The target was a YaeQ family protein.

Target sequence: MALSATVYNFAVQLADVDRGVYADVELRVARHPSESAEFMVTRLLAYLLEYEDGIAFSDGGVSSTDEPAVLVRDLTGRLTAWIEIGAPAAERVHRGSKLADRVAVYTHREPDRVLAQLSGKPIHRAEAIPLYGFEPGFVDAAVAQLERRNTAGLSVTERRVYLDLNGVSLSTPIQEHRLG

Starting minibinder: MEEEVVKEAKRLFKKYKRKLSEYGFVKAKVVSLFFKGDKVIVIFKYKGEFYEATFKDDKLIRKRNLNKR

Predicted starting complex, target first:
């Protein structure tokens, strides 16, 4: 029996006032068989919150040992951002920091536990790497509203995310921590 | 309880879509809506561009085109 990815469609109106980023974003997001819905929603949020030219989900996604879940490349193909999701192993974060201009981690888990798992391990430029989280229940609430075809509005102002997903309005501050 | 939260969000989106139309933004698409003190901030799309409107006591007191500076 072969397991295949489930494709989710998102039509997103993005208005990140904090960054001045405004776009209509059409996405086809493949959820891998090993990927939780919470992980998928978190990488979608990371994609939108880090949105810029050259941003992409990696082809390997959740199962890749060589690539992050979300990345940014410039026009020359240079890796400018390496974005990890969930509770990445320290060696993944370290690798990303050696290969990309910047690294960020977005987690749907408890930030204190993710920080503890990374604490004391060798991570290149750890002090420059943010770890972002959301209020408890935010990602779970978004998962509860998921459909195969989704319409969403996402705005960001004063470090707070306002997400309307399929008619349900959710919000969370962006919780920021540093690895180092 | 979750049903009531969904209905209230849809009600507010409809209310402020109508209010924007009354102020000349006909067929505006509300992106997000949130409260800031006694004000309602509405992020919306109109004719391909993003706007921010501020309402107080159901009156539009500020608007700006977010695509322009």
């Amino acid at each position: 029996m072969a397991l295949s990815a489930t494709v989710y469609n998102f039509a997103v109106q993005l208005a990140d006032v904090d960054r001045g980023v405004y776009a209509d974003v059409e996405l086809r997001v493949a959820r891998h068989p090993s990927e939780s819905a919470e992980f998928m929603v978190t990488r979608l949020l990371a994609y939108l919150l880090e949105y810029e030219d050259g941003i992409a989900f990696s082809d390997g996604g959740v199962s890749s040992t060589d690539e992050p879940a979300v990345l940014v490349r410039d026009l020359t193909g240079r890796l400018t951002a390496w974005i990890e999701i969930g509770a990445p192993a320290a060696e993944r974060v370290h690798r990303g920091s050696k290969l990309a201009d910047r690294v960020a981690v977005y987690t749907h888990r408890e930030p204190d536990r993710v920080l503890a798992q990374l604490s004391g391990k060798p991570i290149h430029r750890a002090e420059a790497i943010p770890l972002y989280g959301f209020e408890p229940g935010f990602v779970d609430a978004a998962v509860a509203q998921l459909e195969r075809r989704n319409t969403a509005g996402l705005s960001v102002t004063e470090r707070r995310v306002y997400l309307d997903l399929n008619g349900v309005s959710l919000s969370t501050p962006i919780q920021e921590h540093r690895l180092g | 309880m979750e049903e009531e939260v969904v209905k209230e969000a849809k009600r507010l989106f409809k209310k402020y879509k109508r209010k924007l139309s009354e102020y000349g933004f006909v067929k505006a698409k509300v992106v997000s809506l949130f409260f800031k003190g006694d004000k309602v901030i509405v992020i919306f799309k109109y004719k391909g561009e993003f706007y921010e409107a501020t309402f107080k006591d159901d009156k539009l007191i500020r608007k700006r085109n977010l695509n322009k500076r």

All structures and binding outcomes here were predictions from a modelled interface, not measurements.

Mutant 1 combined p.Ser32Tyr and p.Leu66Ile, and ranked far worse than the starting design. On the binder's first strand, Ser32 had hydrogen-bonded to target Ser155, while Leu66, in a loop, had rested against target Val17 and Tyr22. The mutant could not be placed reliably. A tyrosine ring may have been too bulky for the serine's site, but the edits were not tested separately. The starting sequence remained the working design.

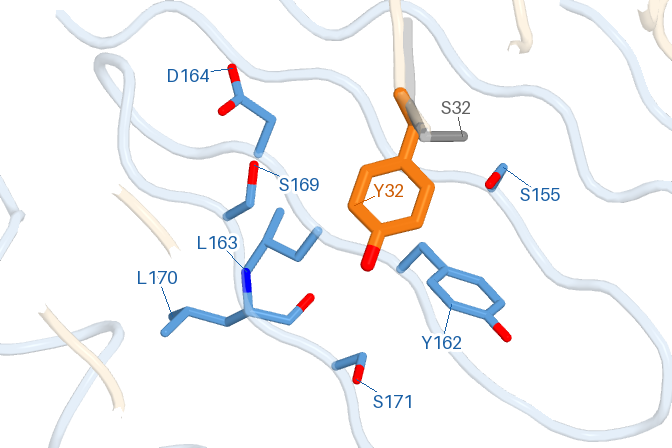
p.Ser32Tyr overlaid on the earlier pose near target Ser155 and Tyr162, with the old side chain gray, the new one orange and target residues blue. These views use one predicted model apiece and draw its polar contacts as dashes; the text goes by what most predictions agree on, which may be fewer bonds.

Mutant 2, with p.Ser32Asn and p.Glu52Met, came out ahead in the prediction. Binder Asn32 kept the hydrogen bond to target Ser155, bonded to the backbone of Gly153, Ser155 and Tyr162, and packed against Ser155 and Tyr162. Its longer amide side chain seemed to fit these target strands more fully than serine had. On the binder's third strand, Glu52 had lacked a steady partner, whereas Met52 reached the hydrophobic target Val17. Either edit could have contributed, and both entered the working design.

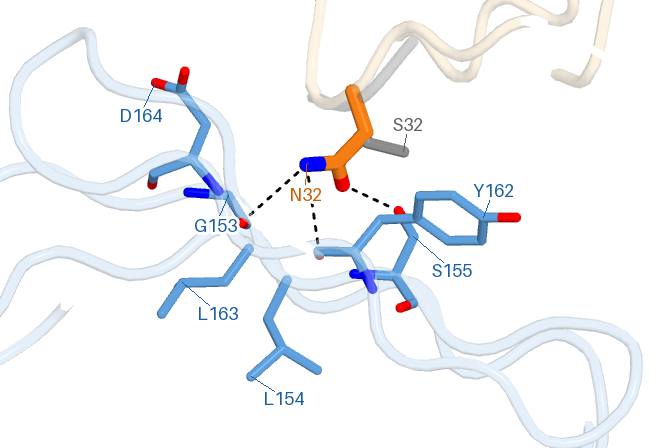
p.Ser32Asn among target Gly153, Ser155 and Tyr162.

In mutant 3, p.Val6Ile and p.Glu49Lys made the modelled interaction much weaker. Val6, in the binder's first helix, had only grazed target Gly167 and Val168, and the larger isoleucine settled against Val168. Third-strand position 49 made no lasting target contact with either charge, although neighbouring binder Phe50 lost its packing against target Leu14. The charge reversal may have acted indirectly, but the contacts did not explain so large a drop. Neither edit was kept.

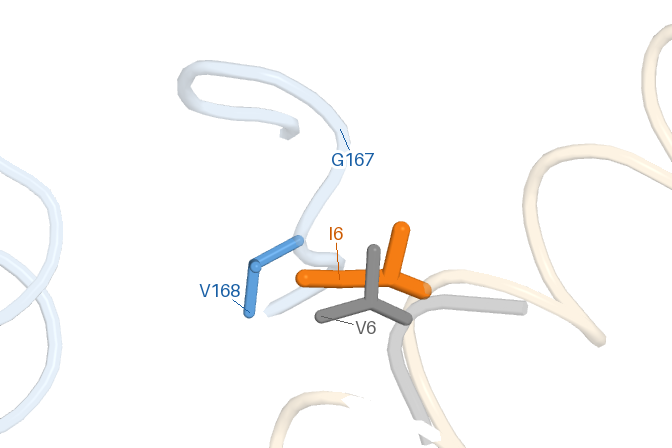
p.Val6Ile beside target Gly167 and Val168.

Mutant 4 carried p.Met1Thr and p.Met52Asn and was far less likely to bind, by the model. Met1, at the binder's amino terminus, had had no consistent partner, while Met52 had leaned on target Val17. No dependable bound arrangement emerged, so the cause stayed unclear. Asparagine is generally a poor strand former and might have unsettled the binder's sheet. Both edits were dropped.

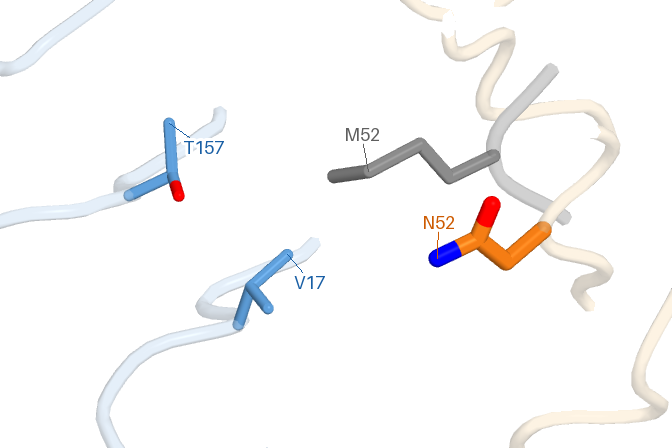
p.Met52Asn near target Val17 and Thr157.

Mutant 5 introduced p.Lys29Asn and p.Lys45Asn, and fell far behind the working design in the prediction. Binder Lys29, on the first strand, had lain against target Gln13, and Lys45, on the second, had formed a salt bridge with target Asp24. The model found no convincing placement for the mutant. Short, neutral asparagines plausibly lacked the reach and charge suited to this patch, and both lysines stayed.

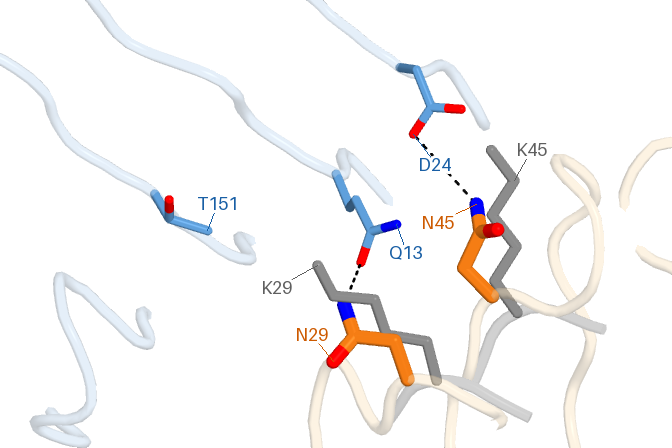
p.Lys45Asn and p.Lys29Asn with target Gln13, Asp24 and Thr151.

Mutant 6 paired p.Asn32Ser with p.Lys45Met and ranked worse. Back as serine, binder position 32 retained only a hydrogen bond to target Ser155, giving up its packing and backbone bonds. Binder Met45 lay against target Gln13 but, being uncharged, could not replace the salt bridge to Asp24. Either loss could have accounted for the decline, and the working design was unchanged.

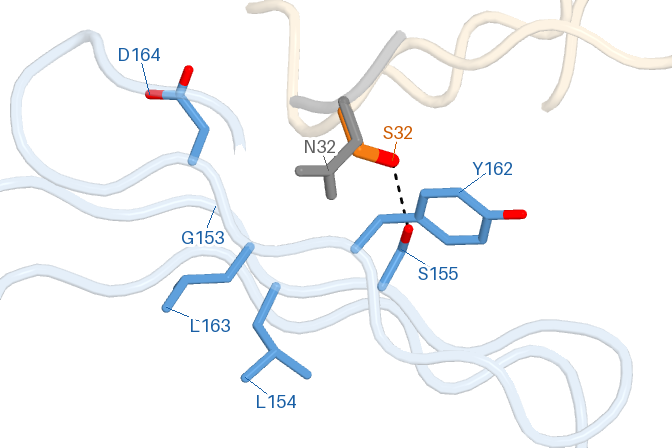
p.Asn32Ser facing target Gly153, Ser155 and Tyr162.

The edits in mutant 7, p.Asn32Ser and p.Met52Leu, were predicted to destabilize the complex. Binder Ser32 was again left with just its bond to target Ser155, and Leu52, though hydrophobic, did not hold methionine's contact with target Val17. The serine shared by this mutant and the previous one suggested that the fuller fit at position 32 mattered, though neither isolated it. The pair was discarded.

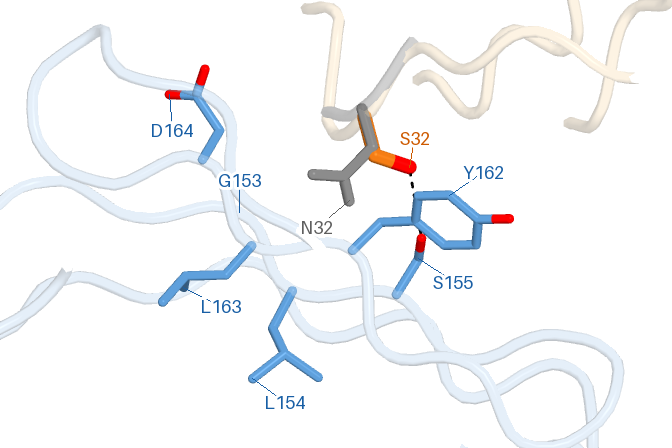
p.Asn32Ser shown with target Ser155, Tyr162 and Asp164.

Mutant 8, bearing p.Asn32Ala and p.Leu66Trp, ranked far worse and was set aside. The binder sat differently on the target: Ala32 touched target Ala23 instead of the site around Ser155, and Trp66 met target Asp53 instead of Val17 and Tyr22. Alanine's side chain cannot hydrogen-bond, and tryptophan needs much more room than leucine, so either might have disfavored the earlier placement.

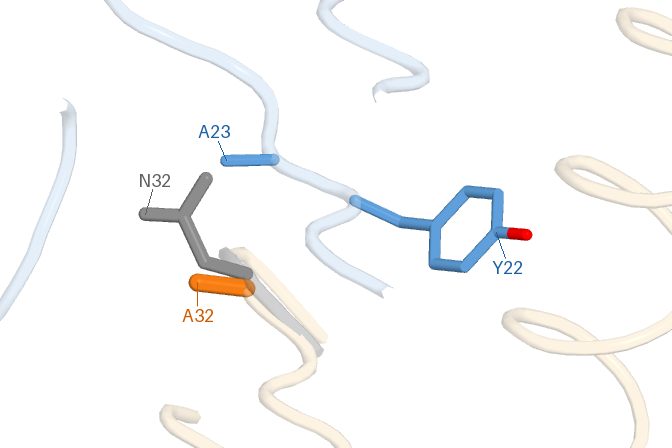
p.Asn32Ala near target Tyr22 and Ala23, with the old binder overlaid on the new pose.

Mutant 9 had the single edit p.Val31Leu, which left the modelled interaction far weaker. Val31, on the binder's first strand, had nestled against target Gln13 and Gly153; with leucine, no reliable complex was obtained. Both residues are hydrophobic, so shape was the likelier cause. Compact, beta-branched valine suits a strand and could sit close to a glycine, where leucine might crowd the interface. Valine was retained.

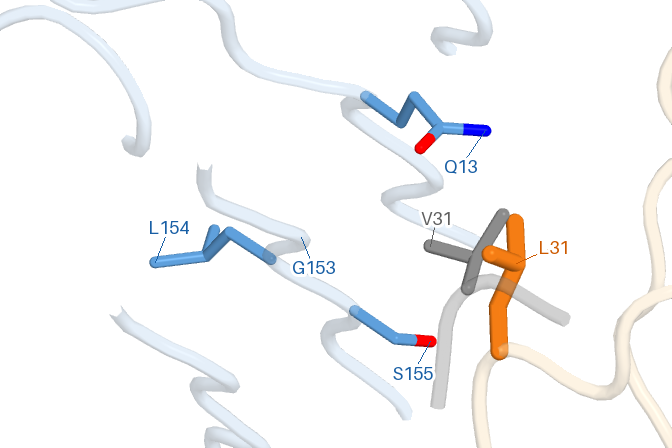
p.Val31Leu beside target Gln13 and Gly153.

With p.Lys45Asp and p.Arg64Leu, mutant 10 was much less likely to bind, by the model. Binder Lys45 had paired with target Asp24, whereas Arg64, on the fourth strand, had merely brushed target Val17. The mutant's position on the target was uncertain. Putting one carboxylate opposite another probably turned attraction into repulsion, though a cost from Leu64 could not be excluded. Neither edit went forward.

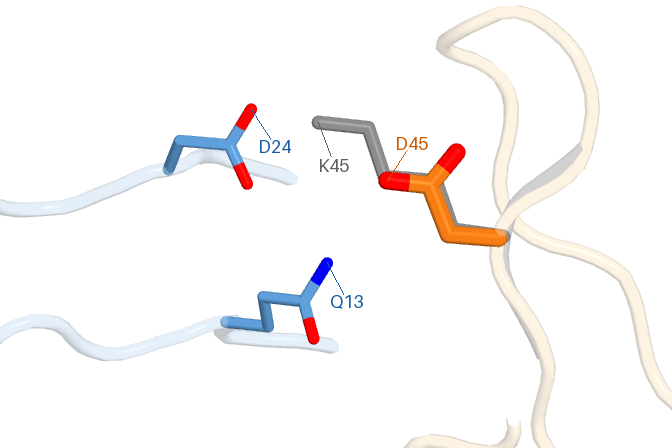
p.Lys45Asp overlaid on the earlier pose near target Gln13 and Asp24.

Mutant 11 changed only p.Asn67Gln and ranked better. In a loop near the binder's carboxyl end, Asn67 had scarcely reached target Tyr22, while Gln67 packed against it. Glutamine offers the same amide on a chain one methylene longer, and that extra reach likely let it cover more of the tyrosine. This became the working design.

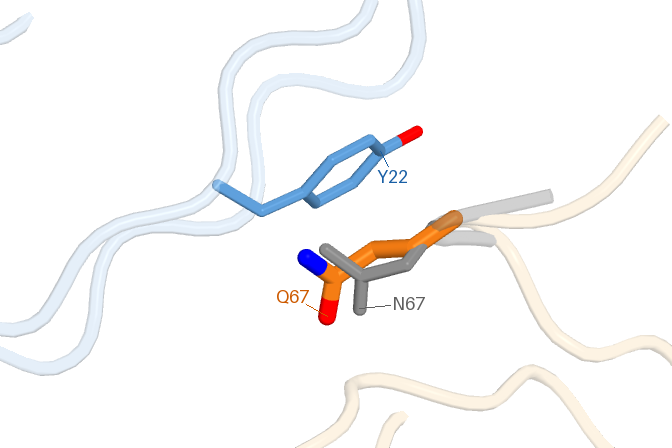
p.Asn67Gln next to target Tyr22.

In mutant 12, p.Ala9Gln and p.Lys63Ala were together predicted to stabilize the complex. Ala9, in the binder's first helix, had made only glancing contact with target Gly167. Gln9 extended to target Ser169, packing against it and hydrogen-bonding to its backbone. Position 63, on the binder's fourth strand, had no steady target contact before or after. The contacts pointed toward the glutamine without isolating its effect, and both edits were carried forward.

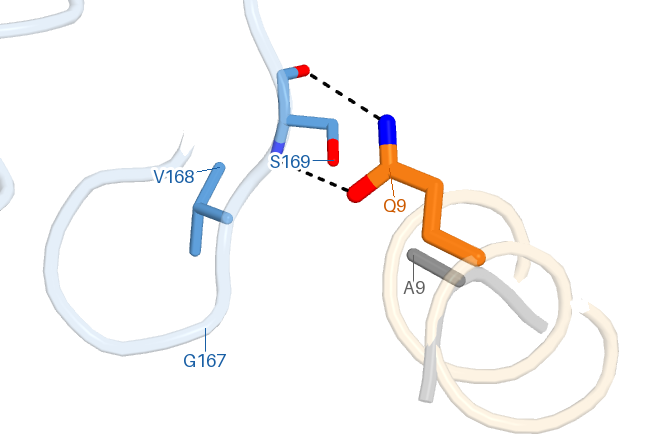
p.Ala9Gln alongside target Gly167, Val168 and Ser169.

Mutant 13 combined p.Val6Ile with p.Asn32Thr and ranked about level with the working design. Binder position 6 touched target Val168 with either side chain. Thr32 lacked asparagine's backbone bonds but kept the hydrogen bond to target Ser155 and fitted against Gly153, Leu154, Ser155 and Tyr162. Close packing with a polar contact therefore seemed an adequate substitute, unless Ile6 had masked a cost. The working design kept Val6 and Asn32.

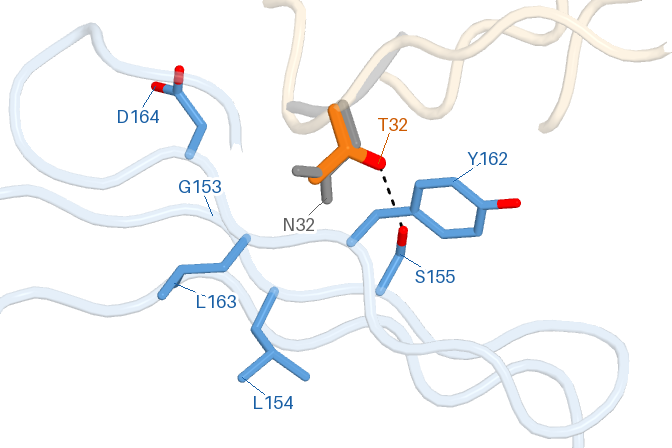
p.Asn32Thr among target Gly153, Leu154, Ser155 and Tyr162.

Mutant 14, with p.Gln9Val and p.Ile43Glu, came out far behind in the prediction. No trustworthy binding mode was found. Valine had no amide to reproduce binder Gln9's bond to the backbone of target Ser169. Ile43, on the binder's second strand, had lightly touched target Ala15, Val17 and Ser155, and a charged glutamate may have been costly in those largely nonpolar surroundings. Both edits were rejected.

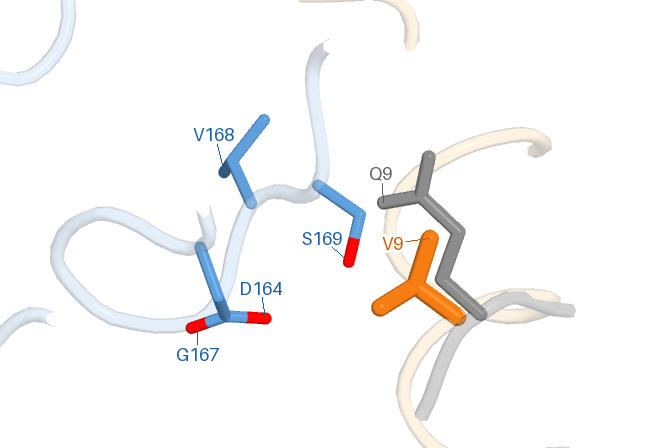
p.Gln9Val overlaid on the earlier pose near target Gly167 and Ser169.

The edits of mutant 15 were p.Val6Ile and p.Phe13Lys, and the modelled interaction got stronger. In the binder's first helix, Phe13 had set a nonpolar ring against target Asp164. Lys13 formed a salt bridge with that carboxylate and hydrogen-bonded to target Ser169 and the backbone of Gly167, an apparently better match for this polar patch. Binder Ile6 simply maintained the contact with target Val168, making lysine the likelier, though unproven, source of the gain. Both joined the working design.

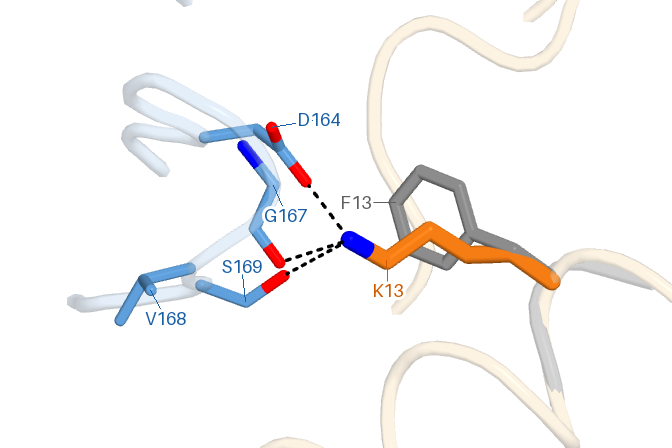
p.Phe13Lys with target Asp164, Gly167 and Ser169.

Mutant 16 carried p.Ile43Met and p.Met52Ala, which were predicted to destabilize the complex greatly. Binder Met43 packed against target Ser155, where isoleucine had skimmed Ala15, Val17 and Ser155. Target Val17 lost its contacts with both binder position 52 and Leu66, while binder Asn32 gained a hydrogen bond to target Asp164. The broader uncovering of Val17, or a poor fit of the longer Met43, may have outweighed that bond. The edits were not kept.

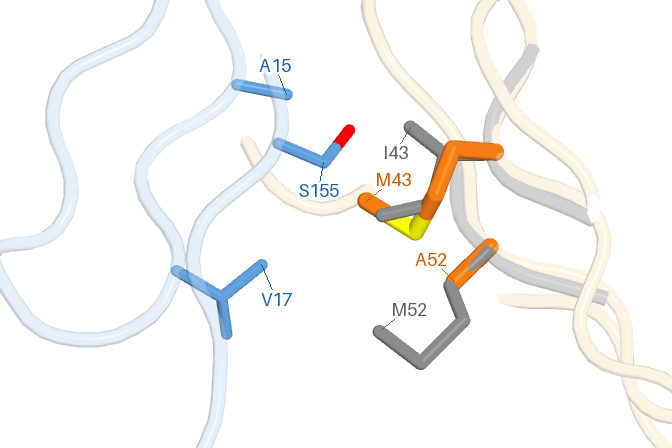
p.Ile43Met and p.Met52Ala near target Ala15, Val17 and Ser155.

Mutant 17 brought together p.Asn32Lys and p.Met52Phe and ranked far worse. The model could not settle on a bound position, leaving no new contacts to interpret. A long, charged lysine may not have fitted where binder Asn32 had tucked against target Ser155 and Tyr162, and a rigid ring near target Val17 could have added crowding. The working design stood.

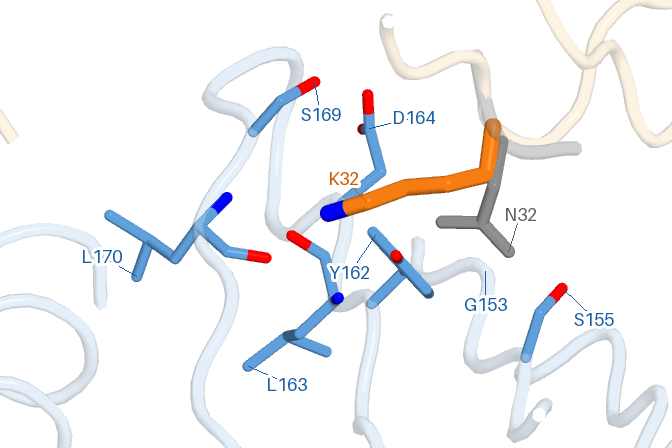
p.Asn32Lys overlaid on the earlier pose near target Ser155, Tyr162 and Asp164.

In mutant 18, p.Met52Ser alone left the modelled interaction essentially unchanged. Binder Ser52 no longer held target Val17, so methionine's contact appeared dispensable in this design. That suggested Asn32 had supplied most of the gain in mutant 2, and that losing this contact alone did not explain the earlier declines involving position 52. Methionine stayed.

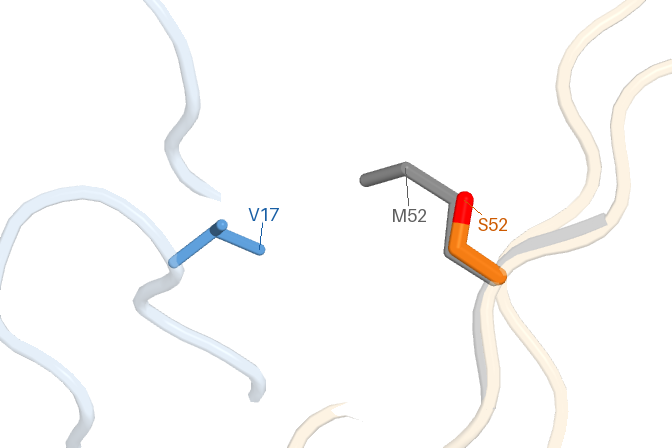
p.Met52Ser beside target Val17.

The best design overall was mutant 15, which ranked far better than the start and had a confidently predicted interface. It carried p.Val6Ile, p.Ala9Gln, p.Phe13Lys, p.Ser32Asn, p.Glu52Met, p.Lys63Ala and p.Asn67Gln.

Final sequence: MEEEVIKEQKRLKKKYKRKLSEYGFVKAKVVNLFFKGDKVIVIFKYKGEFYMATFKDDKLIRARNLQKR

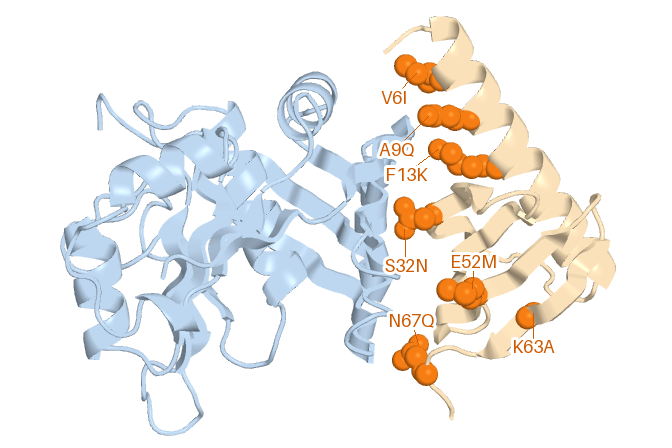
The whole final complex, with the target pale blue, the binder pale orange and side chains that differ from the start as orange spheres.

The predictions favored a close fit between the binder's first strand and the target's strands: compact valine at 31, and a modest polar side chain at 32, asparagine or possibly threonine, able to pack and hydrogen-bond around target Ser155 and Tyr162. They also favored lysines opposite target carboxylates, with binder 13 facing Asp164 and 45 facing Asp24, and glutamines at binder 9 and 67, long enough to reach target Ser169 and Tyr22 respectively.

Hydrophobic contacts completed the modelled interface, with valine or isoleucine at binder 6 against target Val168 and binder Leu66 against target Val17 and Tyr22, although position 52 tolerated serine. Binder Phe34 covered target Thr157 and Tyr162, binder Phe50 lay across the patch around target Ala15, and binder Lys36 paired with target Glu158, but these were never varied.

The clearest thing to avoid, by the model, was leucine at binder 31. Paired edits also argued, less directly, against very small or very large side chains at 32, loss of the positive charge at 45, glutamate or methionine at 43, lysine at 49 and replacement of Leu66.